A phenylalanine on one of the target's helices stood at the heart of this binding site, with leucines and methionines around it and arginines at the rim. The target was an EAL domain-containing protein from Acidobacteriota, and the binder was a 64-residue minibinder with three strands and a helix. Every structure and every effect on binding described here was computed, not measured.

Target sequence: MNSAILDSILSGNRPAVTFAHPIVELKAGHTVARELLTRFHVDGGGMRTVGDLLTDTSLSPESRVRLDLLCLEAVFTALERHPVTDHLLFVNLAPLTLEHPGFWKRLEPWLWHLSIPPHRVVLEITESFGGMDPSRLEASARRLRDLGLRIAVDDLGSGIASLAHMSRLSPDFFKVDRSLVAGVDRRPYQAALLNALAHFASRMRVGYIVEGIETGAELQAVIDADVPWGQGFIFGEPEPMVLP

Starting binder sequence: GLQIREEPNGDIYLLVRDADDESPPDDQEILLGFVIKAPDKDDPRVRKWKDEFVEIMREMDAAM

The two are predicted to dock like this:
């Protein structure tokens, strides 16, 4: 089922739709960034993200890069047509795509057409770094920063991202997924872990974002842990970007 | 409770279990915890990140 949808996307037969999800400075309560998400229509109605489509389907490395480039093109096209606020804009990028010449060939034209400064664009590297050469990762990160872009690393603490990857990328942000946030109001050492990560982030001068905040009790516990930025359905669900 | 385990290769395992969790721990306990890999431990940049992380996690453990 997902494989047929993925094949249709890769054939250009399912247009991408760009959504935005707010990232909130938790103590102030106002939006400071938006994560830009690509969704595709599915059979029977509704839309799914790339992550949802990949939960039970794998792609060849080449097809994964092609999918990612389609999503990136849709995001940069939406940004060109809808120049947004002074918020940071988080744009998802798979590690395989970062190493691929096709990405680099497209990146400069995309940046040329932006109406916002490149330093407002944060490339969020999602999914496994497994198999990536640390030297190539470092070179790619340097190249992104030379273009003015910022870098975020997703899913710290899942066993996927490593301190070697963090040190090589020198990211501007890291994210912690909802598995550490779910029910945290009832789990004192998970709350202590979130607070310890806030101290770690401060000492390393890296931005720190938690995902998946869904209840008021979770939100209060995350705030009490001194977590600086967060996102989750408590702040609203992702919404489509407005088209002209 | 929190369990902090530093492996000889530099990897750090934080196992966070609910107080009510009576299941025995096993090699699959990572699904209930926090894992930080540090395979290039001799690189000074990795060592800086690792040393800061370990220090803060030990302070957290001692405070609990």
């Amino acid at each position: 089922m997902n494989s047929a949808i993925l094949d249709s996307i890769l054939s250009g037969n399912r247009p991408a739709v760009t959504f935005a999800h707010p990232i909130v400075e938790l103590k102030a309560g106002h939006t400071v960034a938006r994560e830009l998400l690509t969704r595709f229509h599915v059979d029977g109605g509704g839309m799914r993200t790339v992550g949802d489509l990949l939960t039970d389907t794998s792609l060849s490395p080449e097809s994964r890069v092609r999918l990612d480039l389609l999503c990136l093109e849709a995001v940069f096209t939406a940004l060109e047509r809808h120049p947004v606020t002074d918020h940071l804009l988080f744009v998802n990028l798979a590690p395989l795509t970062l190493e691929h010449p096709g990405f680099w060939k497209r990146l400069e034209p995309w940046l040329w057409h932006l109406s916002i400064p490149p330093h407002r664009v944060v490339l969020e590297i999602t999914e496994s770094f497994g198999g990536m050469d640390p030297s190539r990762l470092e070179a790619s990160a340097r190249r992104l920063r030379d273009l003015g872009l910022r870098i975020a690393v997703d899913d710290l603490g899942s066993g996927i991202a490593s301190l070697a990857h963090m040190s090589r990328l020198s990211p501007d942000f890291f994210k912690v997924d909802r598995s550490l946030v779910a029910g945290v109001d009832r789990r004192p050492y998970q709350a202590a872990l979130l607070n310890a990560l806030a101290h770690f982030a401060s000492r390393m001068r890296v931005g720190y974002i938690v995902e998946g905040i869904e209840t008021g009790a979770e939100l209060q516990a995350v705030i009490d842990a001194d977590v600086p930025w967060g996102q989750g359905f408590i702040f609203g669900e992702p919404e489509p970007m407005v088209l002209p | 409770g929190l369990q902090i385990r530093e492996e000889p290769n530099g990897d750090i395992y934080l196992l966070v279990r609910d107080a009510d969790d009576e299941s025995p721990p096993d090699d699959q306990e990572i699904l209930l915890g926090f894992v930080i890999k540090a395979p290039d431990k001799d690189d000074p940049r990795v060592r800086k990140w690792k040393d800061e992380f370990v220090e803060i996690m030990r302070e957290m453990d001692a405070a609990m």

In the starting model, the binder's third strand ran along a target loop, with binder Phe34 and Ile36 resting on nearby leucines. The binder's helix laid Trp49, Glu52, Phe53 and Ile56 around that central phenylalanine, target Phe200. Each mutant was made from the best design so far, the incumbent, and compared with it.

Weaker binding was computed for the first mutant, F34W with W49F. Binder Phe34 had reached from the third strand to target Leu156, Gly157, Leu180, Leu193 and Leu197, while Trp49 had covered target Leu163, Met166, Ser167, Phe200, Met204 and Val206. One swap enlarged a ring and the other shrank one, and the mutant could not be placed on the target with confidence. Either change might have spoiled the fit. The starting design remained the incumbent.

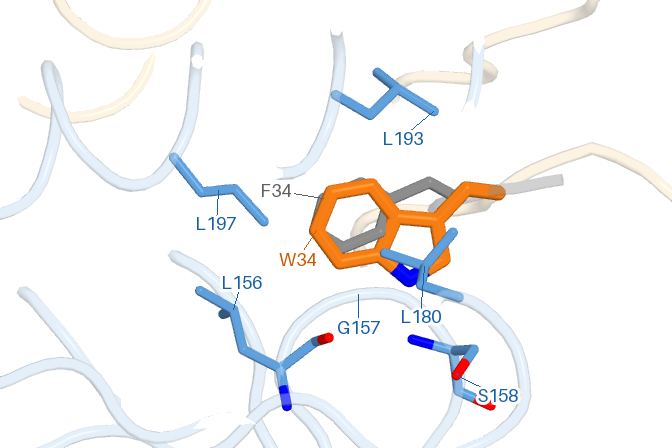
F34W is shown among target Leu156, Leu180, Leu193 and Leu197, with the old side chain gray, the new one orange and the target's residues blue. In every panel, a dashed line is a polar contact in that particular model; the text goes by what most predictions agree on, which may be fewer bonds.

With E52D introduced, the predicted affinity fell. Binder Glu52 had lain against target Phe200 and Met204 while forming a salt bridge with Arg203. Aspartate keeps the charge on a shorter stalk, which may have brought it too near that nonpolar surface, and it is also less comfortable in a helix. No reliable pose emerged to check either idea, and the swap was dropped.

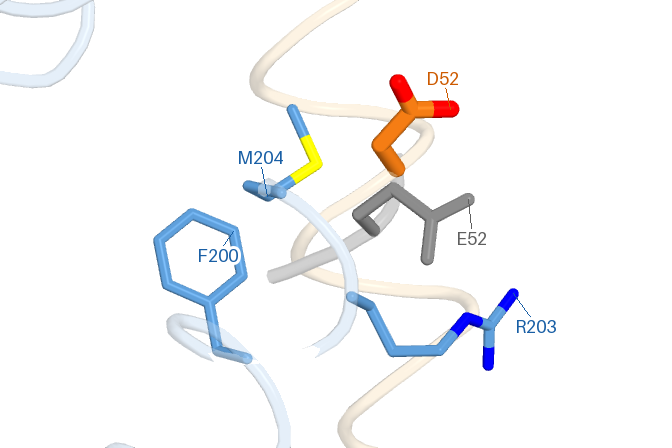
E52D is shown beside target Phe200, Arg203 and Met204.

Consider next K37Y with D40R, which left predicted binding about the same. Both positions lay in the binder loop after the third strand. Lys37 had touched target Ser162 and shared a backbone hydrogen bond with Leu163, whereas Tyr37 leaned on target Pro134 and His165. Asp40 had only grazed the target, and Arg40 put a positive charge near target Arg168. The strand also rearranged: binder Gly33 gained a backbone bond to target Ala161, and Phe34 left target Leu180, Leu193 and Leu197 for Leu163. Gains and losses seem to have cancelled, and the incumbent stayed.

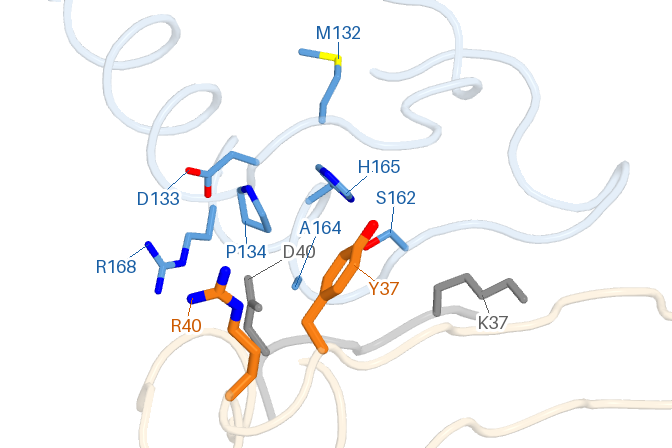
K37Y and D40R are shown near target Pro134, Ser162, His165 and Arg168, with the old binder laid onto the new pose.

When the binder underwent L14N and E52L, its complex was expected to form less readily. Leu14, on the binder's second strand, had merely brushed target Leu193, so a polar asparagine there may have mattered more to the binder's own fold. Leucine at 52 could in principle suit target Phe200 and Met204, though it could not pair with Arg203. The pose was uncertain and the two effects could not be separated, and neither swap was kept.

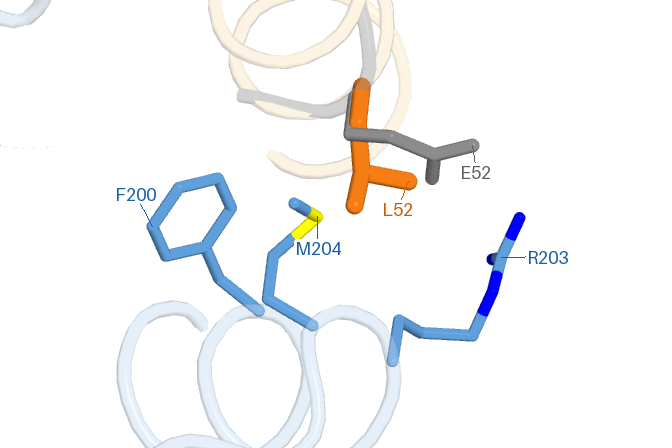
E52L is shown with target Phe200, Arg203 and Met204.

The W49F mutant was predicted to leave the binder less able to bind. Made alone this time, the swap was enough to lose a dependable pose. Phenylalanine is still aromatic, but its single ring probably could not span the patch from target Leu163 to Val206 as tryptophan's fused rings had. Trp49 stayed.

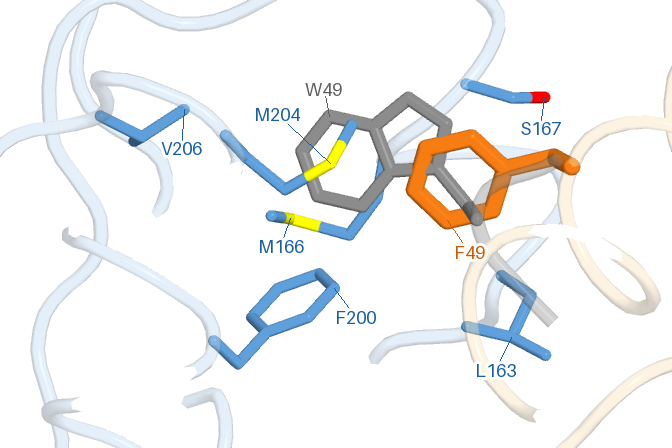
W49F is shown against target Leu163, Met166, Ser167, Phe200, Met204 and Val206.

Weaker binding was computed for R45I. Near the start of the binder's helix, Arg45 had formed a salt bridge with target Glu138 while sitting close to the like charge of Arg168. Isoleucine could offer neither the attraction nor the repulsion, and the mutant found no settled position. The salt bridge was probably worth more than the repulsion cost, and the arginine was retained.

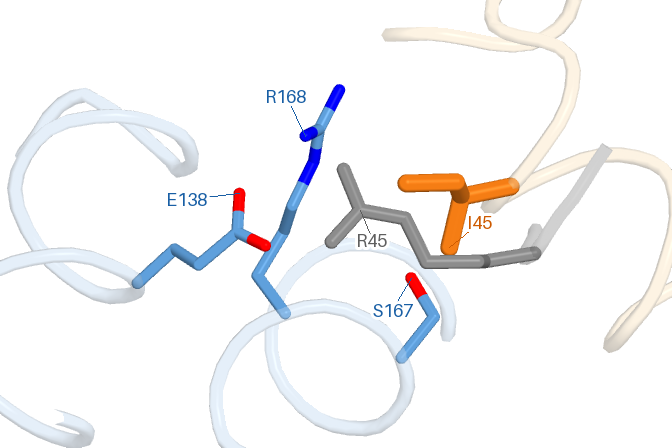
R45I is shown near target Glu138, Ser167 and Arg168.

With W49K introduced, the modelled affinity fell sharply. No trustworthy complex was obtained, but the old contacts suggest a reason. Lysine would give up the broad face of binder Trp49 and bring a charge among target Leu163, Met166, Phe200 and Met204, where nothing could readily replace the water it would have to shed. The swap was discarded.

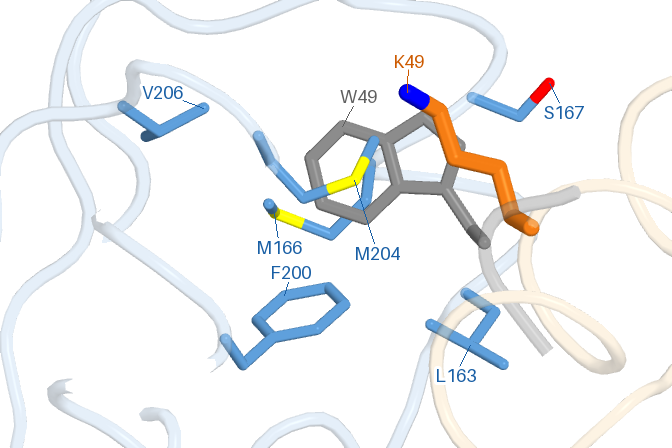
W49K is shown among target Leu163, Met166, Phe200 and Met204.

Now take D40S with M60I, a pair that badly hurt predicted binding. In the binder's loop, Asp40 had made only glancing contact with target Pro134, Ala164 and Arg168. Met60, late in the helix, had rested on target Ala192, Leu193 and Ala196. Isoleucine branches next to the backbone and may have fitted poorly against that target helix, while serine removed a negative charge near Arg168. Without a credible pose the cause stayed open, and the incumbent was unchanged.

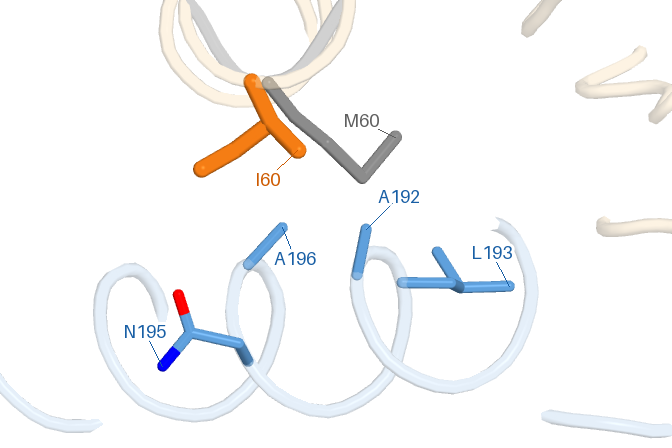
M60I is shown facing target Ala192, Leu193, Asn195 and Ala196.

When the binder took on I36Y and W49I, the complex was predicted to form less readily. Ile36 on the third strand had touched target Leu156 and Leu163, and Trp49 had met Leu163 from the helix. Tyrosine added bulk and a hydroxyl in a greasy setting, while isoleucine offered much less surface than tryptophan. Either could explain why the mutant had no clear placement, and both were set aside.

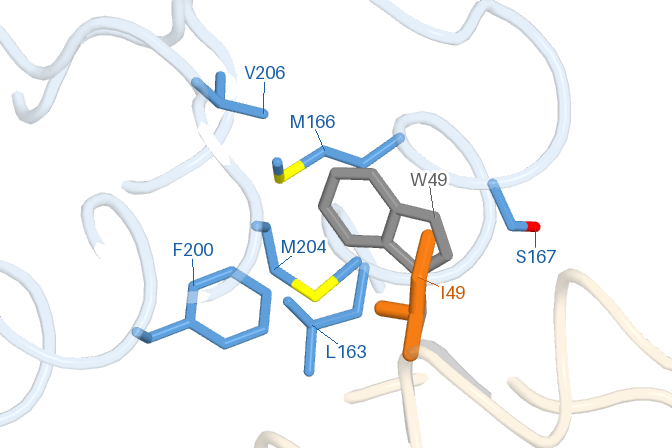
W49I is shown with target Leu163, Met166, Phe200 and Val206.

The mutant carrying R45W and E59A was expected to be less able to bind. Each swap took a salt bridge from the binder's helix, that of Arg45 with target Glu138 and that of Glu59 with target Arg203. The new contacts could not be read reliably. The result agreed with R45I in suggesting that a nonpolar group was a poor substitute at 45, although E59A may have contributed. Neither went forward.

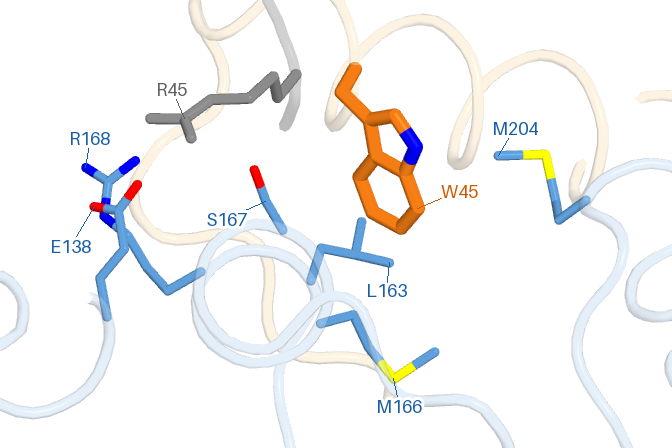
R45W is shown near target Glu138, Met166, Ser167 and Arg168.

Tighter binding was computed for I56V. Midway along the binder's helix, Ile56 had nestled against target Ala196, His199, Phe200 and Arg203, and valine kept all those neighbours with one carbon fewer. Elsewhere, binder Val35 lost its packing against target Gly159. The contacts did not explain the gain, though a smaller side chain may have let the helices settle together more easily. This mutant became the incumbent.

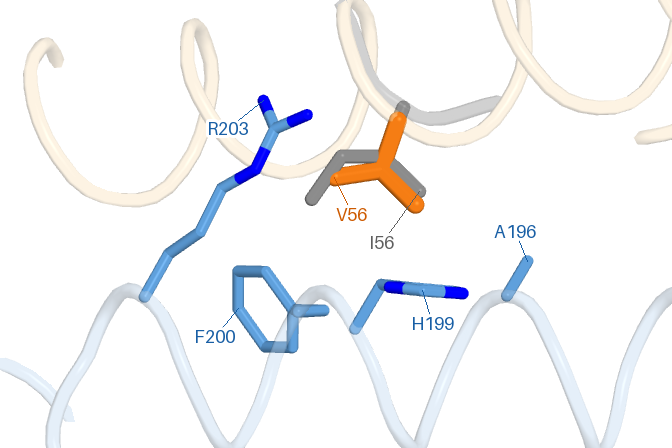
I56V is shown against target Ala196, His199, Phe200 and Arg203.

With D51R and V56I introduced, the predicted affinity dropped. Binder position 51 had no lasting contact with the target as either residue, and the restored Ile56 met the same partners as valine. Binder Asp40 gained a salt bridge to target Arg168, while Glu59 lost its bridge to Arg203. Undoing the previous gain was the simplest explanation, but an effect of D51R could not be excluded. The Val56 design held its place.

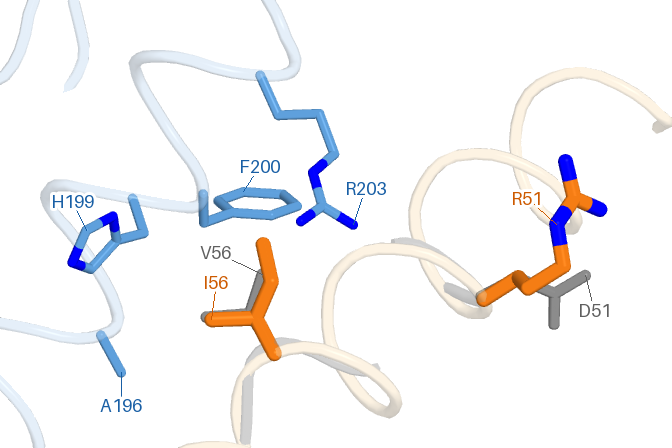
V56I and D51R are shown with target Ala196, His199, Phe200 and Arg203.

Turn to F34Y with A38L, which greatly weakened modelled binding. In the incumbent, binder Phe34 lay among target Gly157, Leu180, Leu193 and Leu197, and loop residue Ala38 touched target Leu163. A tyrosine hydroxyl would find little to bond with among leucine side chains, and a leucine at 38 might crowd its neighbours. Both remained guesses, since no convincing pose was found, and the pair was rejected.

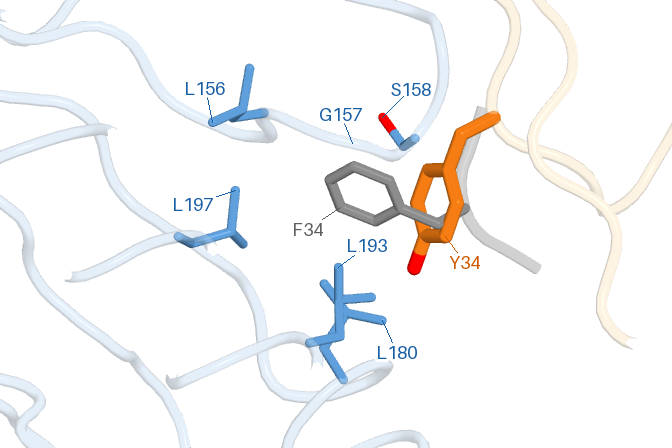
F34Y is shown among target Gly157, Leu180, Leu193 and Leu197.

When the binder underwent W49M, its complex was expected to form less readily. Methionine still reached target Leu163, Met166, Ser167, Phe200 and Met204, but no longer Val206. Contacts shifted along the binder's helix too: Phe53 picked up target Leu163, while Glu52 lost Phe200 and Val56 lost Ala196. A flexible nonpolar chain could apparently occupy this patch without filling it as tryptophan had, and Trp49 was kept.

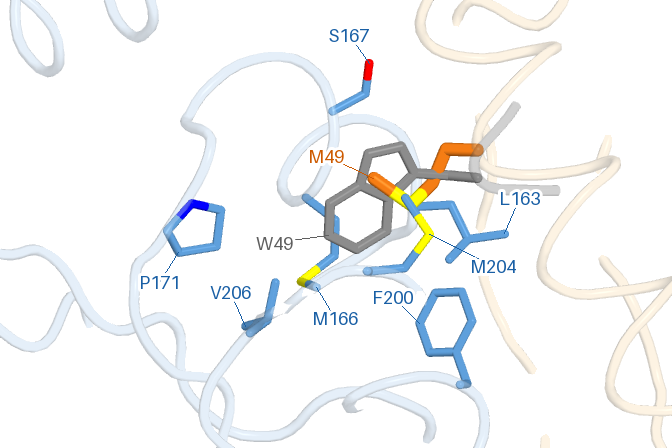
W49M is shown against target Leu163, Met166, Pro171, Phe200, Met204 and Val206.

The mutant combining K37Y and F53S was predicted to be far less able to bind. Binder Lys37 had touched target Gly159 and Ser162 and bonded through its backbone to Leu163, while Phe53 had met target Phe200. The mutant's position was unresolved. Because K37Y had been tolerated alongside D40R, suspicion fell on F53S, which put a small polar group in place of a central ring, though it was never tested alone. The incumbent stood.

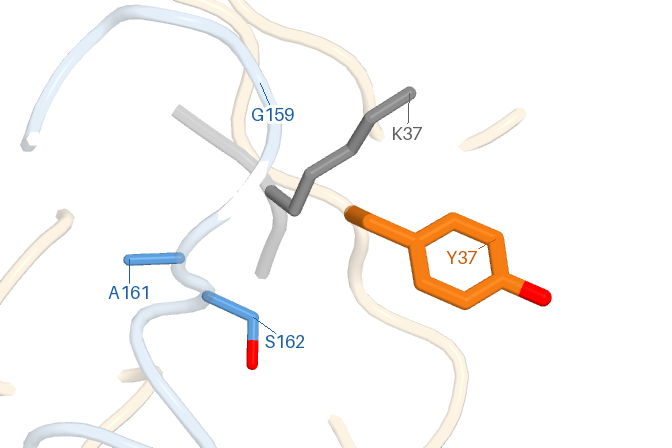
K37Y is shown near target Gly159, Ala161 and Ser162, with the mutant laid onto the earlier design's pose.

Much tighter binding was computed for A19L with M60A. Binder loop position 19 made no steady contact before or after, and Ala60 only skimmed target Ala192 and Ala196, where methionine had packed. Elsewhere, binder Leu2 reached target Ala192, and Asp18 met Arg187 and hydrogen-bonded to the backbone of Tyr189. In exchange, binder Gly1, Phe34 and Ile36 lost contacts with target Tyr189, Gly157 and Leu156, respectively. Less bulk at 60 may have let this end of the binder draw closer, but neither swap could be credited alone. Both entered the incumbent.

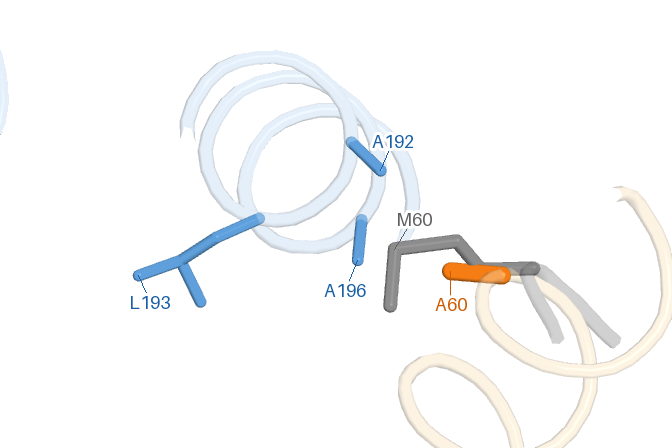
M60A is shown facing target Ala192, Leu193 and Ala196.

With V35R and E52A introduced, the predicted affinity rose markedly. The binder shifted on the target: where Val35 had made backbone hydrogen bonds with target Gly159 and Ala161, Arg35 made them with Ala161 and Leu163. Binder Tyr13 and Leu15 now packed against target Ile160, and Gly1 regained its bond to Tyr189, while the recent contacts of Leu2 and Asp18 disappeared. Ala52 still touched target Phe200 and Met204 without the salt bridge to Arg203, so that bridge was dispensable here. The new strand pairing and a small, helix-friendly residue at 52 may both have helped, and the swaps were kept together.

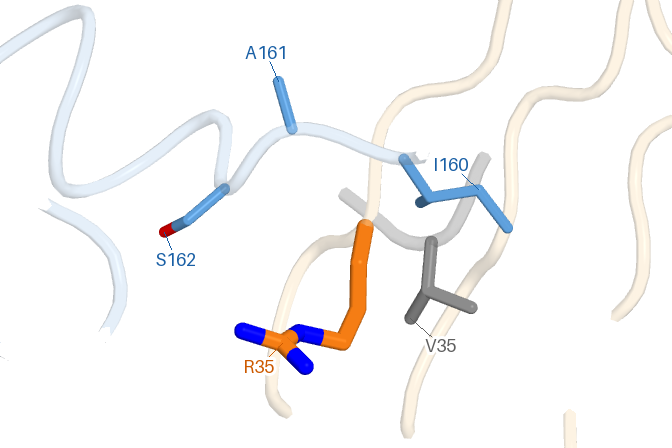
V35R is shown beside target Ile160, Ala161 and Ser162, with the old binder laid onto the new pose.

That mutant was the best design overall. It carried A19L, V35R, E52A, I56V and M60A, had a confidently modelled interface, and was predicted to bind far better than the start.

Final binder sequence: GLQIREEPNGDIYLLVRDLDDESPPDDQEILLGFRIKAPDKDDPRVRKWKDAFVEVMREADAAM

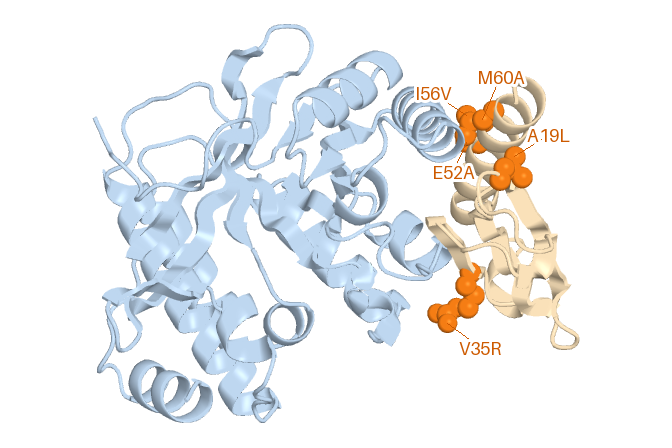
The whole final complex is shown with the target pale blue, the binder pale orange and the side chains that differ from the start as orange spheres.

The predictions favored a binder that covered the patch around target Phe200 with aromatic side chains. Tryptophan at binder position 49 outdid every replacement tried, with Phe53 beside it in the interface. Where the binder's helix crossed the target's, they favored small nonpolar residues: valine at 56 and, each as part of a pair of swaps, alanine at 52 and 60. At the rim they favored Arg45 opposite target Glu138, and binder Glu55 kept its pairing with target Arg203.

Along the target's loop, the favored arrangement used backbone hydrogen bonds from binder Gly33 and Arg35 to the stretch from Ala161 to Leu163. Nonpolar binder Leu31, Leu32, Phe34 and Ile36 covered the neighbouring leucines, Tyr13 and Leu15 covered target Ile160, and Leu19, Asp20, Asp61 and Met64 gathered around target Tyr189. The predictions argued against shrinking or charging position 49, aspartate at 52 and nonpolar replacements at 45. Less certainly, because those swaps came in pairs, they also argued against larger rings at 34, serine at 53 and isoleucine at 60.